# Refining a nanobody against acetoacetate decarboxylase

The target was acetoacetate decarboxylase from Streptomyces. The site was a surface of β-strands and adjoining loops, mixing aromatic, aliphatic and charged side chains.

Target sequence: MSENWYPLTRASVFHPETPRHGGRLELYSDADPALPLAPGQRFRLMLSITPQDEPFRVYGYLLPDLFEGVLGVVRHQGLAKMESGRYATYASGSEPRTVTMTVRVADDAPEGSYFLPRIVVGVKRTEKERLVASMANSHLGFRVRRRWLAGHVMMLEPGSGFTVPADYSPLDGLRFTGSSFPARGTLFHQPGGGLTYQAAPDFLGYDSFSVEFEDDSGHRVRQEITVHVGGLGDSPGALPADA

Starting nanobody: QVQLVETGGGLVQPGGSLRLSCTASGFTFSNAEMRWVRQAPGKGLEWLSGISGSGGYPTYADSVKGRFTISRDNAKNTLYLQMNSLQPDDTAVYFCAALVFLGDEQQEFPDFKDYWGQGTQVTVSS

This is the structural model for those sequences.
Amino acid sequence: MSENWYPLTRASVFHPETPRHGGRLELYSDADPALPLAPGQRFRLMLSITPQDEPFRVYGYLLPDLFEGVLGVVRHQGLAKMESGRYATYASGSEPRTVTMTVRVADDAPEGSYFLPRIVVGVKRTEKERLVASMANSHLGFRVRRRWLAGHVMMLEPGSGFTVPADYSPLDGLRFTGSSFPARGTLFHQPGGGLTYQAAPDFLGYDSFSVEFEDDSGHRVRQEITVHVGGLGDSPGALPADA
Amino acid sequence: QVQLVETGGGLVQPGGSLRLSCTASGFTFSNAEMRWVRQAPGKGLEWLSGISGSGGYPTYADSVKGRFTISRDNAKNTLYLQMNSLQPDDTAVYFCAALVFLGDEQQEFPDFKDYWGQGTQVTVSS
């Protein structure tokens, strides 16, 4: 039942005239940064503010501009969304403050590596003073990779086809949401949601397309469907796809 | 009108040194946290170093720690980056950036602007 929080980055600030007045801002994730994220995946970020001594306030800012277009904010507690698009909070005096937000990887996020969001920590020694601030960026980021089920191979006679039923689910808890397009055959949508593949009339060999699902947690999962038209020996050099 | 102007870039041989300067105008320089960021050809932005408004507490990316030194002269409104032991992988456009908190000390959440210069080219080539 314990949650794991992985440290991502931190920033510290010290007031130049009274260095004991300062603070630290730390960013954590409950997703392991060593593991790739999937489109649709949700996870939480946590900002932790630790004041040093008793300043008036220690501010924490989250700048999602490096994640913009990849992570969406689903919800946040204890953070204000500013007109500039930044998220902010503060701790008062010596009292630490911890806040969280839930984020989701965009369904169309490109695969690749992404920088972590920038954070800014600021201190006011007194109510009327201007903030003294520091920013830290992390160069380590999350990777995004799509999740794939083991592939499936369909064996067809020339000129024939098959139908993926509307309720097709290769594993419990997956809901069919769509497909890609094959290079050689044609996909037809059926009334009621099924999907029919039709091999081209004179084609022999391999074709492929993918089907897409959503699990109960909103993760996007894909399965490659490989279609072989003809007998195993009908397409010289053709091999079944590995799962 | 805020301006950040980088100078000091150029061509240098591997192992060489350069000192970049960034002259600021249009804001109270001593109030701003200043940063150096670079962009290599075909790559994303890489943060290199930051320094507080007072000049204390400089921070560095691991890729440049020990080779690069950030400093500032608040009397001249100028930020510096001393770059030593340069290698071909350091070839990039180098940008100066400023984090400037705006205006109203009575706002519950003071906002800020993130200003950028136009960059200066550094090329390390044998």
């Amino acid at each position: 039942m314990s949650e794991n929080w992985y440290p991502l980055t931190r920033a510290s600030v010290f007031h130049p005239e009274t260095p004991r007045h300062g603070g630290r801002l730390e960013l954590y994730s409950d997703a392991d940064p060593a593991l790739p994220l999937a489109p649709g995946q949700r996870f939480r970020l946590m900002l932790s503010i630790t004041p040093q001594d008793e300043p008036f306030r220690v501010y924490g800012y989250l700048l999602p501009d490096l994640f913009e277009g990849v992570l969406g904010v689903v919800r946040h507690q204890g953070l204000a969304k500013m007109e500039s698009g930044r998220y902010a909070t503060y701790a008062s005096g010596s009292e630490p403050r911890t806040v969280t937000m839930t984020v989701r990887v965009a369904d169309d996020a490109p695969e690749g590596s992404y920088f972590l969001p920038r954070i800014v920590v600021g201190v006011k020694r007194t109510e009327k003073e201007r903030l003294v601030a520091s920013m830290a960026n992390s160069h380590l980021g999350f990777r995004v990779r799509r999740r794939w089920l083991a592939g499936h191979v369909m064996m067809l006679e020339p000129g024939s086809g098959f139908t993926v039923p509307a309720d097709y689910s290769p594993l419990d808890g997956l809901r069919f949401t769509g497909s890609s397009f094959p290079a050689r055959g044609t996909l037809f949508h059926q009334p009621g949601g099924g999907l029919t593949y039709q091999a081209a009339p004179d084609f022999l060999g391999y074709d492929s397309f993918s089907v897409e699902f959503e699990d109960d947690s909103g993760h996007r999962v894909r399965q490659e469907i490989t279609v072989h038209v003809g007998g195993l020996g009908d397409s010289p050099g053709a091999l079944p796809a590995d799962a | 009108q805020v301006q950040l102007v980088e100078t000091g870039g150029g061509l240098v041989q591997p192992g060489g040194s350069l000192r970049l300067s960034c002259t600021a105008s249009g804001f109270t320089f001593s109030n701003a946290e200043m940063r150096w960021v670079r962009q290599a050809p075909g790559k994303g932005l890489e943060w290199l170093s930051g320094i507080s408004g007072s000049g204390g507490y400089p921070t560095y990316a691991d890729s440049v720690k020990g080779r690069f030194t950030i400093s500032r002269d608040n009397a001249k409104n100028t930020l510096y980056l001393q770059m030593n032991s340069l290698q071909p992988d350091d070839t990039a456009v180098y940008f100066c950036a400023a984090l400037v908190f705006l205006g109203d000390e009575q706002q519950e959440f003071p906002d800020f602007k993130d200003y950028w210069g136009q960059g200066t080219q550094v090329t390390v080539s044998s």

All structures and binding effects described here were predicted by computer, not measured in a laboratory. Numbering is sequential along each chain and follows no antibody scheme. The starting nanobody served as the first lead.

## 1. L99F

Binder L99, in CDR3, packed against target V120 and M135. The predicted effect of L99F was weaker binding, so leucine stayed. Phenylalanine touched the same two residues, leaving the loss unexplained by contacts alone.

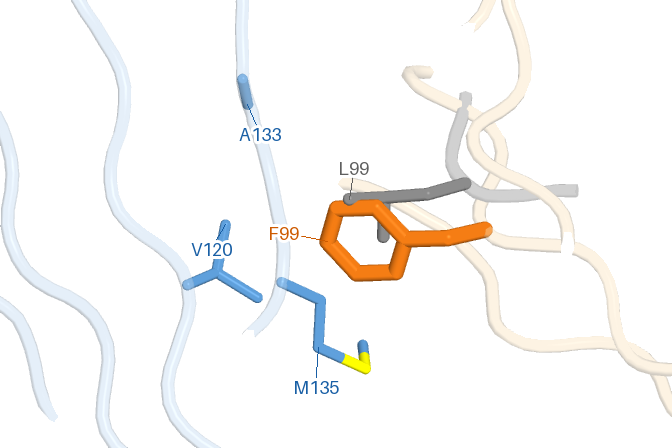
L99F near target V120, A133 and M135, with the old side chain gray, the new one orange and target residues blue. Only one of the repeated predictions is pictured each time, with dashes for its possible hydrogen bonds; the text counts only contacts that most of the models share.

## 2. F101R

In CDR3, F101 rested on target L131 and A133. F101R was predicted to hurt binding and was dropped. Arginine still reached L131, but it lost A133 and brought a positive charge close to target R130, probably causing repulsion.

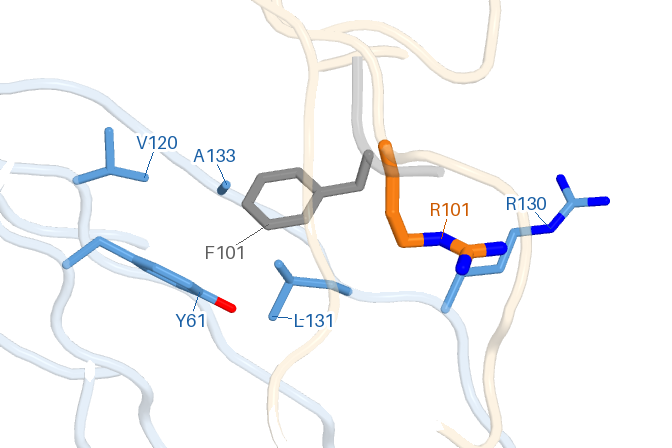
F101R with target R130, L131 and A133.

## 3. P110V

P110 in CDR3 lay against target Y59 and L131 and made a backbone hydrogen bond to target Y61. Predicted affinity for P110V was severely compromised, and proline stayed. Valine kept the bond and the L131 contact but lost Y59. A few contacts appeared elsewhere, apparently too little to replace the fit or rigidity of the proline ring.

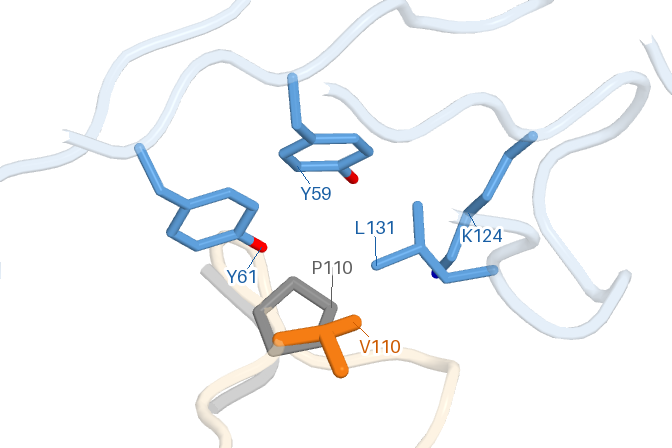
P110V with target Y59, Y61 and L131.

## 4. F112R

F112, also in CDR3, packed against target Y61 and R86, with a backbone hydrogen bond to the latter. Against the target, F112R made for a far worse predicted binder and was discarded. The mutant could not be placed reliably, so its contacts were unknown. A positive charge would plausibly be unwelcome beside R86.

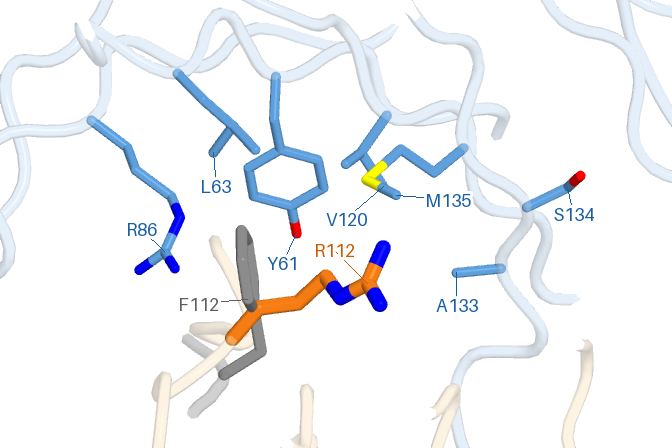
F112R with target Y61, R86 and V120.

## 5. F112L

F112L exchanged the same ring, lying on target Y61 and R86, for a smaller hydrophobic group. The computed effect was weaker binding, and the current lead stood. Leucine preserved the contacts and added target V120, so no missing partner explained the result. A flat ring may simply have fitted better than a branched chain.

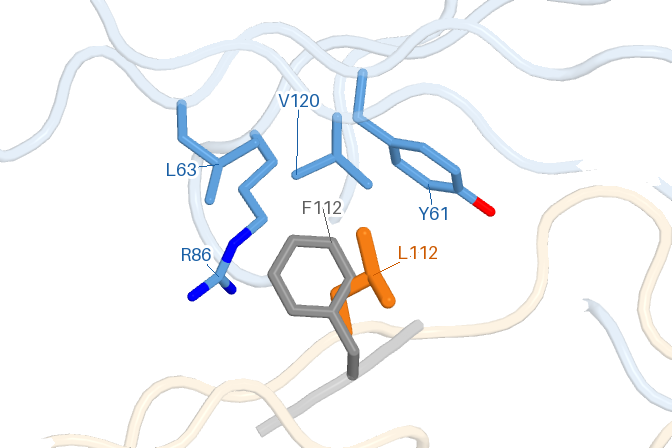
F112L with target Y61, L63, R86 and V120.

## 6. R35L+E105D

R35 in CDR1 touched target M135 and sat near the like-charged target R118. E105 in CDR3 formed a salt bridge with target R130 and a backbone hydrogen bond to target K124. R35L+E105D was predicted to help binding, and this mutant became the current lead.

Leucine only grazed M135, while aspartate kept both of glutamate's interactions and also packed against R130. The nanobody shifted, and its framework L45 gained a hydrogen bond with target S138, backbone to backbone. Relief of repulsion near R118 was a plausible benefit, though neither substitution was tested alone.

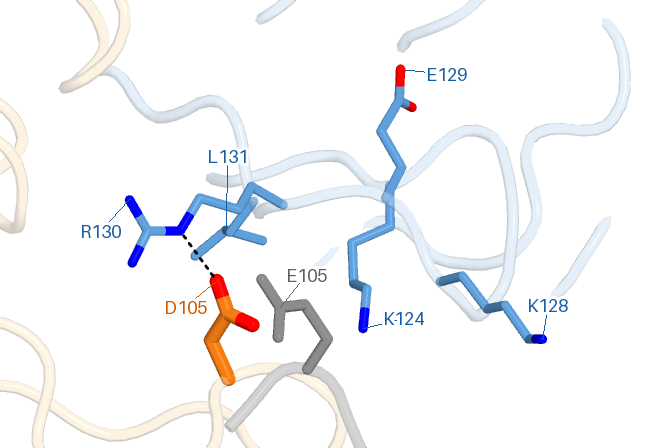
E105D with target K124, R130 and L131.

## 7. L35R+E108I

Binder L35 made only light contact with target M135. E108 in CDR3 packed against and hydrogen-bonded to target Y90, with backbone bonds to target R57 and Y59. Modelled affinity for L35R+E108I fell sharply, and neither substitution was kept.

The pose shifted, with arginine back on M135 and isoleucine merely brushing R57, Y59 and Y90. The lost hydrogen bonds at position 108 may have mattered, but their effect could not be separated from the arginine's return.

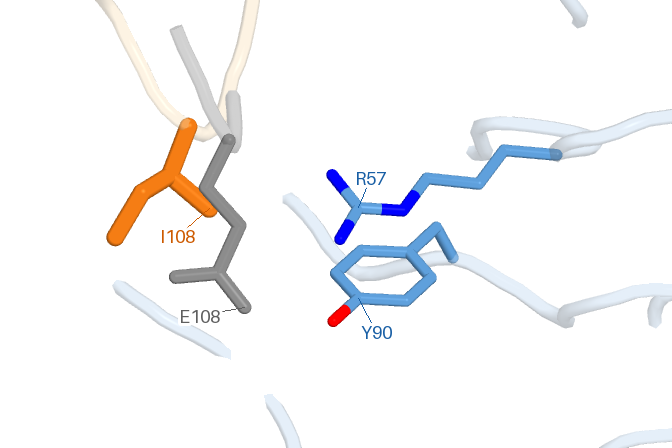
E108I with target R57 and Y90.

## 8. Y57T+D111L

Binder Y57, in CDR2, contacted target H15, P16, E17 and V132, hydrogen-bonding to E17. D111 in CDR3 lay against target M82 and S84 and hydrogen-bonded to the S84 side chain and the backbone of target E83 and S84. Y57T+D111L made for a much worse predicted binder and was set aside. No dependable pose emerged. Either substitution could have disrupted polar contacts with a target loop.

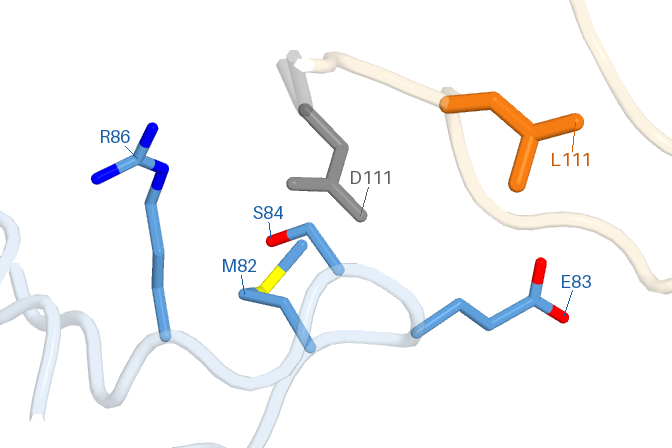
D111L, laid onto the earlier design's pose, with target M82, E83, S84 and R86.

## 9. D105Y+F112Q

Binder D105 held the salt bridge to target R130, while F112 rested on target Y61, R86 and V120. The expected effect of D105Y+F112Q was weaker binding, so the current lead was retained. Tyrosine still touched R130 but could not pair with its charge. Glutamine made a backbone hydrogen bond to R86 without the ring's packing. Either loss could have contributed.

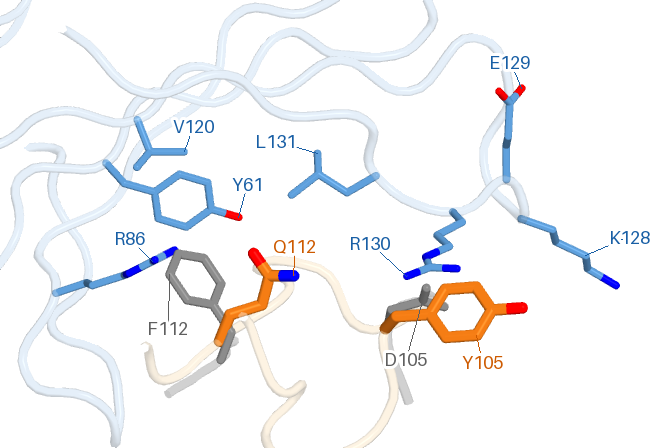
F112Q and D105Y with target Y61, R86, V120 and R130.

## 10. E108M+F112A

Binder E108 hydrogen-bonded to target R57, Y59 and Y90, and F112 covered the patch around target Y61. E108M+F112A was predicted to hurt binding badly and was not carried forward. Its position on the target was uncertain. Removing a polar group and a large ring together may have left CDR3 poorly anchored.

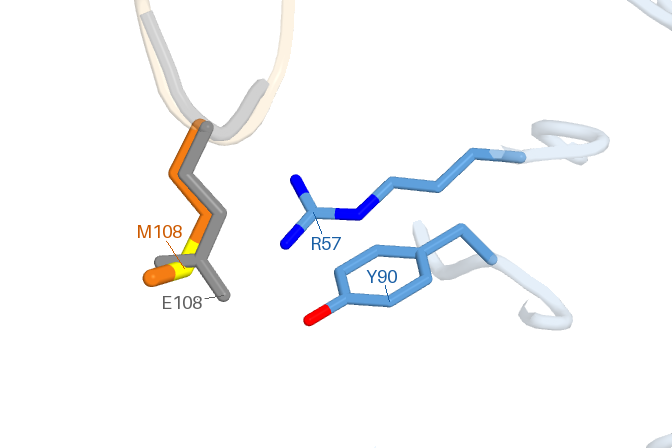
E108M with target R57 and Y90.

## 11. D111L

On its own, D111L replaced the aspartate that hydrogen-bonded to target E83 and S84. Computed affinity was heavily compromised, and aspartate stayed. No reliable pose was found, but leucine's side chain cannot form hydrogen bonds, which suggested a reason. This substitution was thus enough for a large predicted loss, while the effect of Y57T in mutant 8 remained unknown.

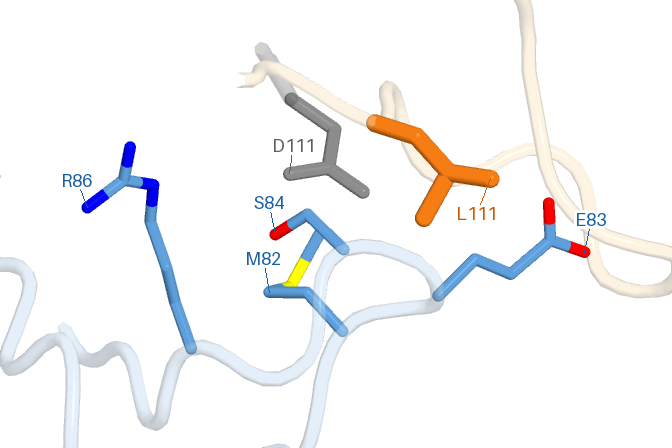
D111L, overlaid on the earlier design's pose, beside target M82, E83, S84 and R86.

## 12. P110A

In the current lead, P110 touched target Y59 and made its backbone bond to target Y61. P110A made for a worse binder in the predictions and was dropped. Like valine, alanine kept the bond and lost Y59, supporting the idea that proline supplied useful packing and perhaps held the loop in shape.

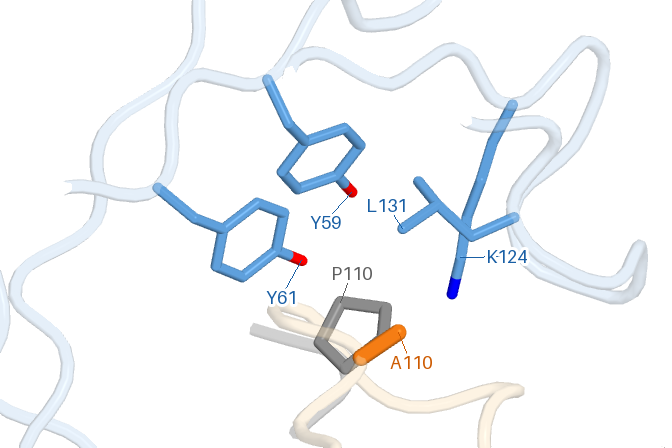
P110A with target Y59, Y61, K124 and L131.

## 13. E108Y

The side chain of binder E108 engaged target Y90, alongside backbone bonds to target R57 and Y59. The predicted effect of E108Y was stronger binding, and it joined R35L+E105D in the current lead.

Tyrosine kept the backbone bonds but left Y90, packing against target F56 and R57 and adding a hydrogen bond to R57. Target K124 traded its bond with binder D105 for backbone bonds with binder Q106 and Q107. A ring with a polar tip probably suited this spot by offering both broad packing and hydrogen bonding.

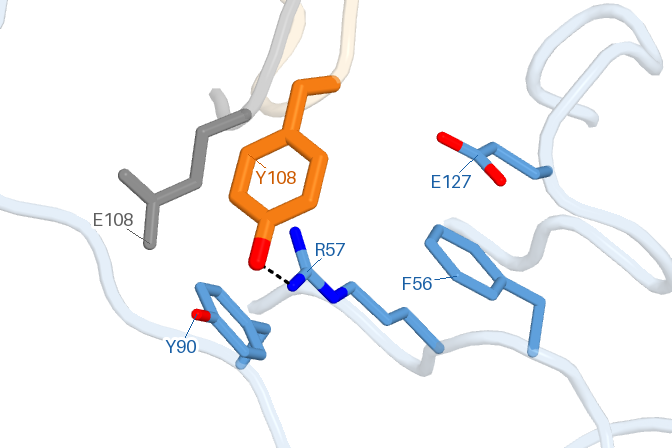
E108Y with target F56, R57 and Y90.

## 14. F112L

F112L was tried again in the new lead, where F112 packed against target Y61, R86 and V120 and made backbone bonds to target S84 and R86. It was predicted to hurt binding greatly, so phenylalanine stayed. Leucine lost both interactions with R86, and binder E33, L45 and W47 each lost a contact. The penalty was larger than in mutant 5, suggesting that this lead relied more on the ring.

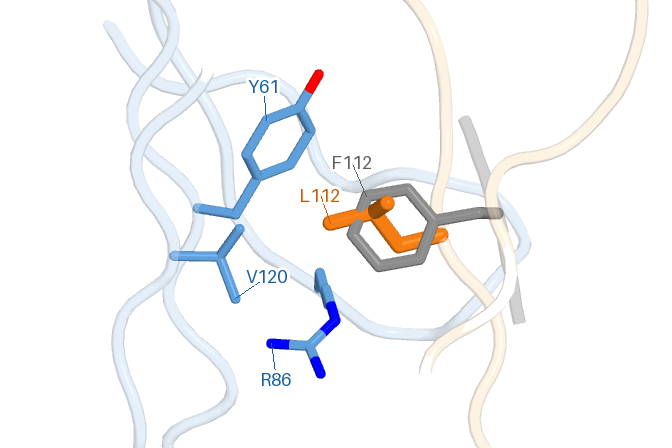
F112L with target Y61, R86 and V120.

## The final design and what the target wants

The best design carried R35L+E105D+E108Y. It was predicted to bind better than the starting nanobody, with moderate confidence in its modelled interface.

Final sequence: QVQLVETGGGLVQPGGSLRLSCTASGFTFSNAEMLWVRQAPGKGLEWLSGISGSGGYPTYADSVKGRFTISRDNAKNTLYLQMNSLQPDDTAVYFCAALVFLGDDQQYFPDFKDYWGQGTQVTVSS

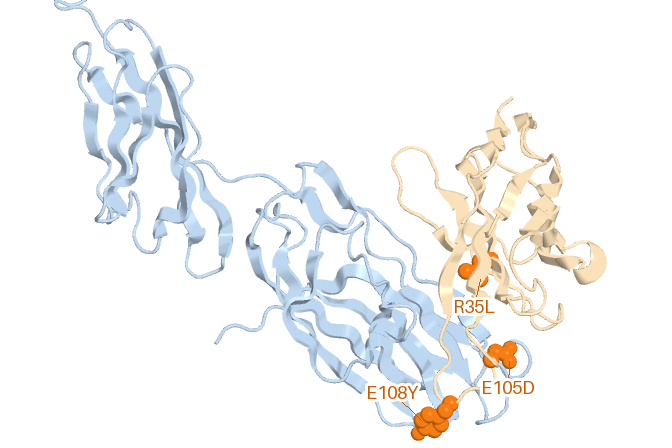
The whole final complex, with the target pale blue, the binder pale orange and side chains that differ from the start as orange spheres.

CDR3 carried most of the interface, especially binder positions 108 to 112. There the predictions favored tyrosine at 108 against target F56 and R57, proline at 110 against target Y59, a hydrogen-bonding aspartate at 111 beside target E83 and S84, and phenylalanine at 112 on target Y61 and R86. Binder F109 packed widely and D114 formed salt bridges, but neither was varied.

Elsewhere in the binder, the predictions favored leucine over phenylalanine at 99 and phenylalanine over arginine at 101. They also favored a neutral leucine at 35 together with an aspartate at 105 facing target R130. They argued against placing positive charge near target R86, R118 or R130, putting a hydrophobic residue at 111, or giving up the rings at 110 and 112.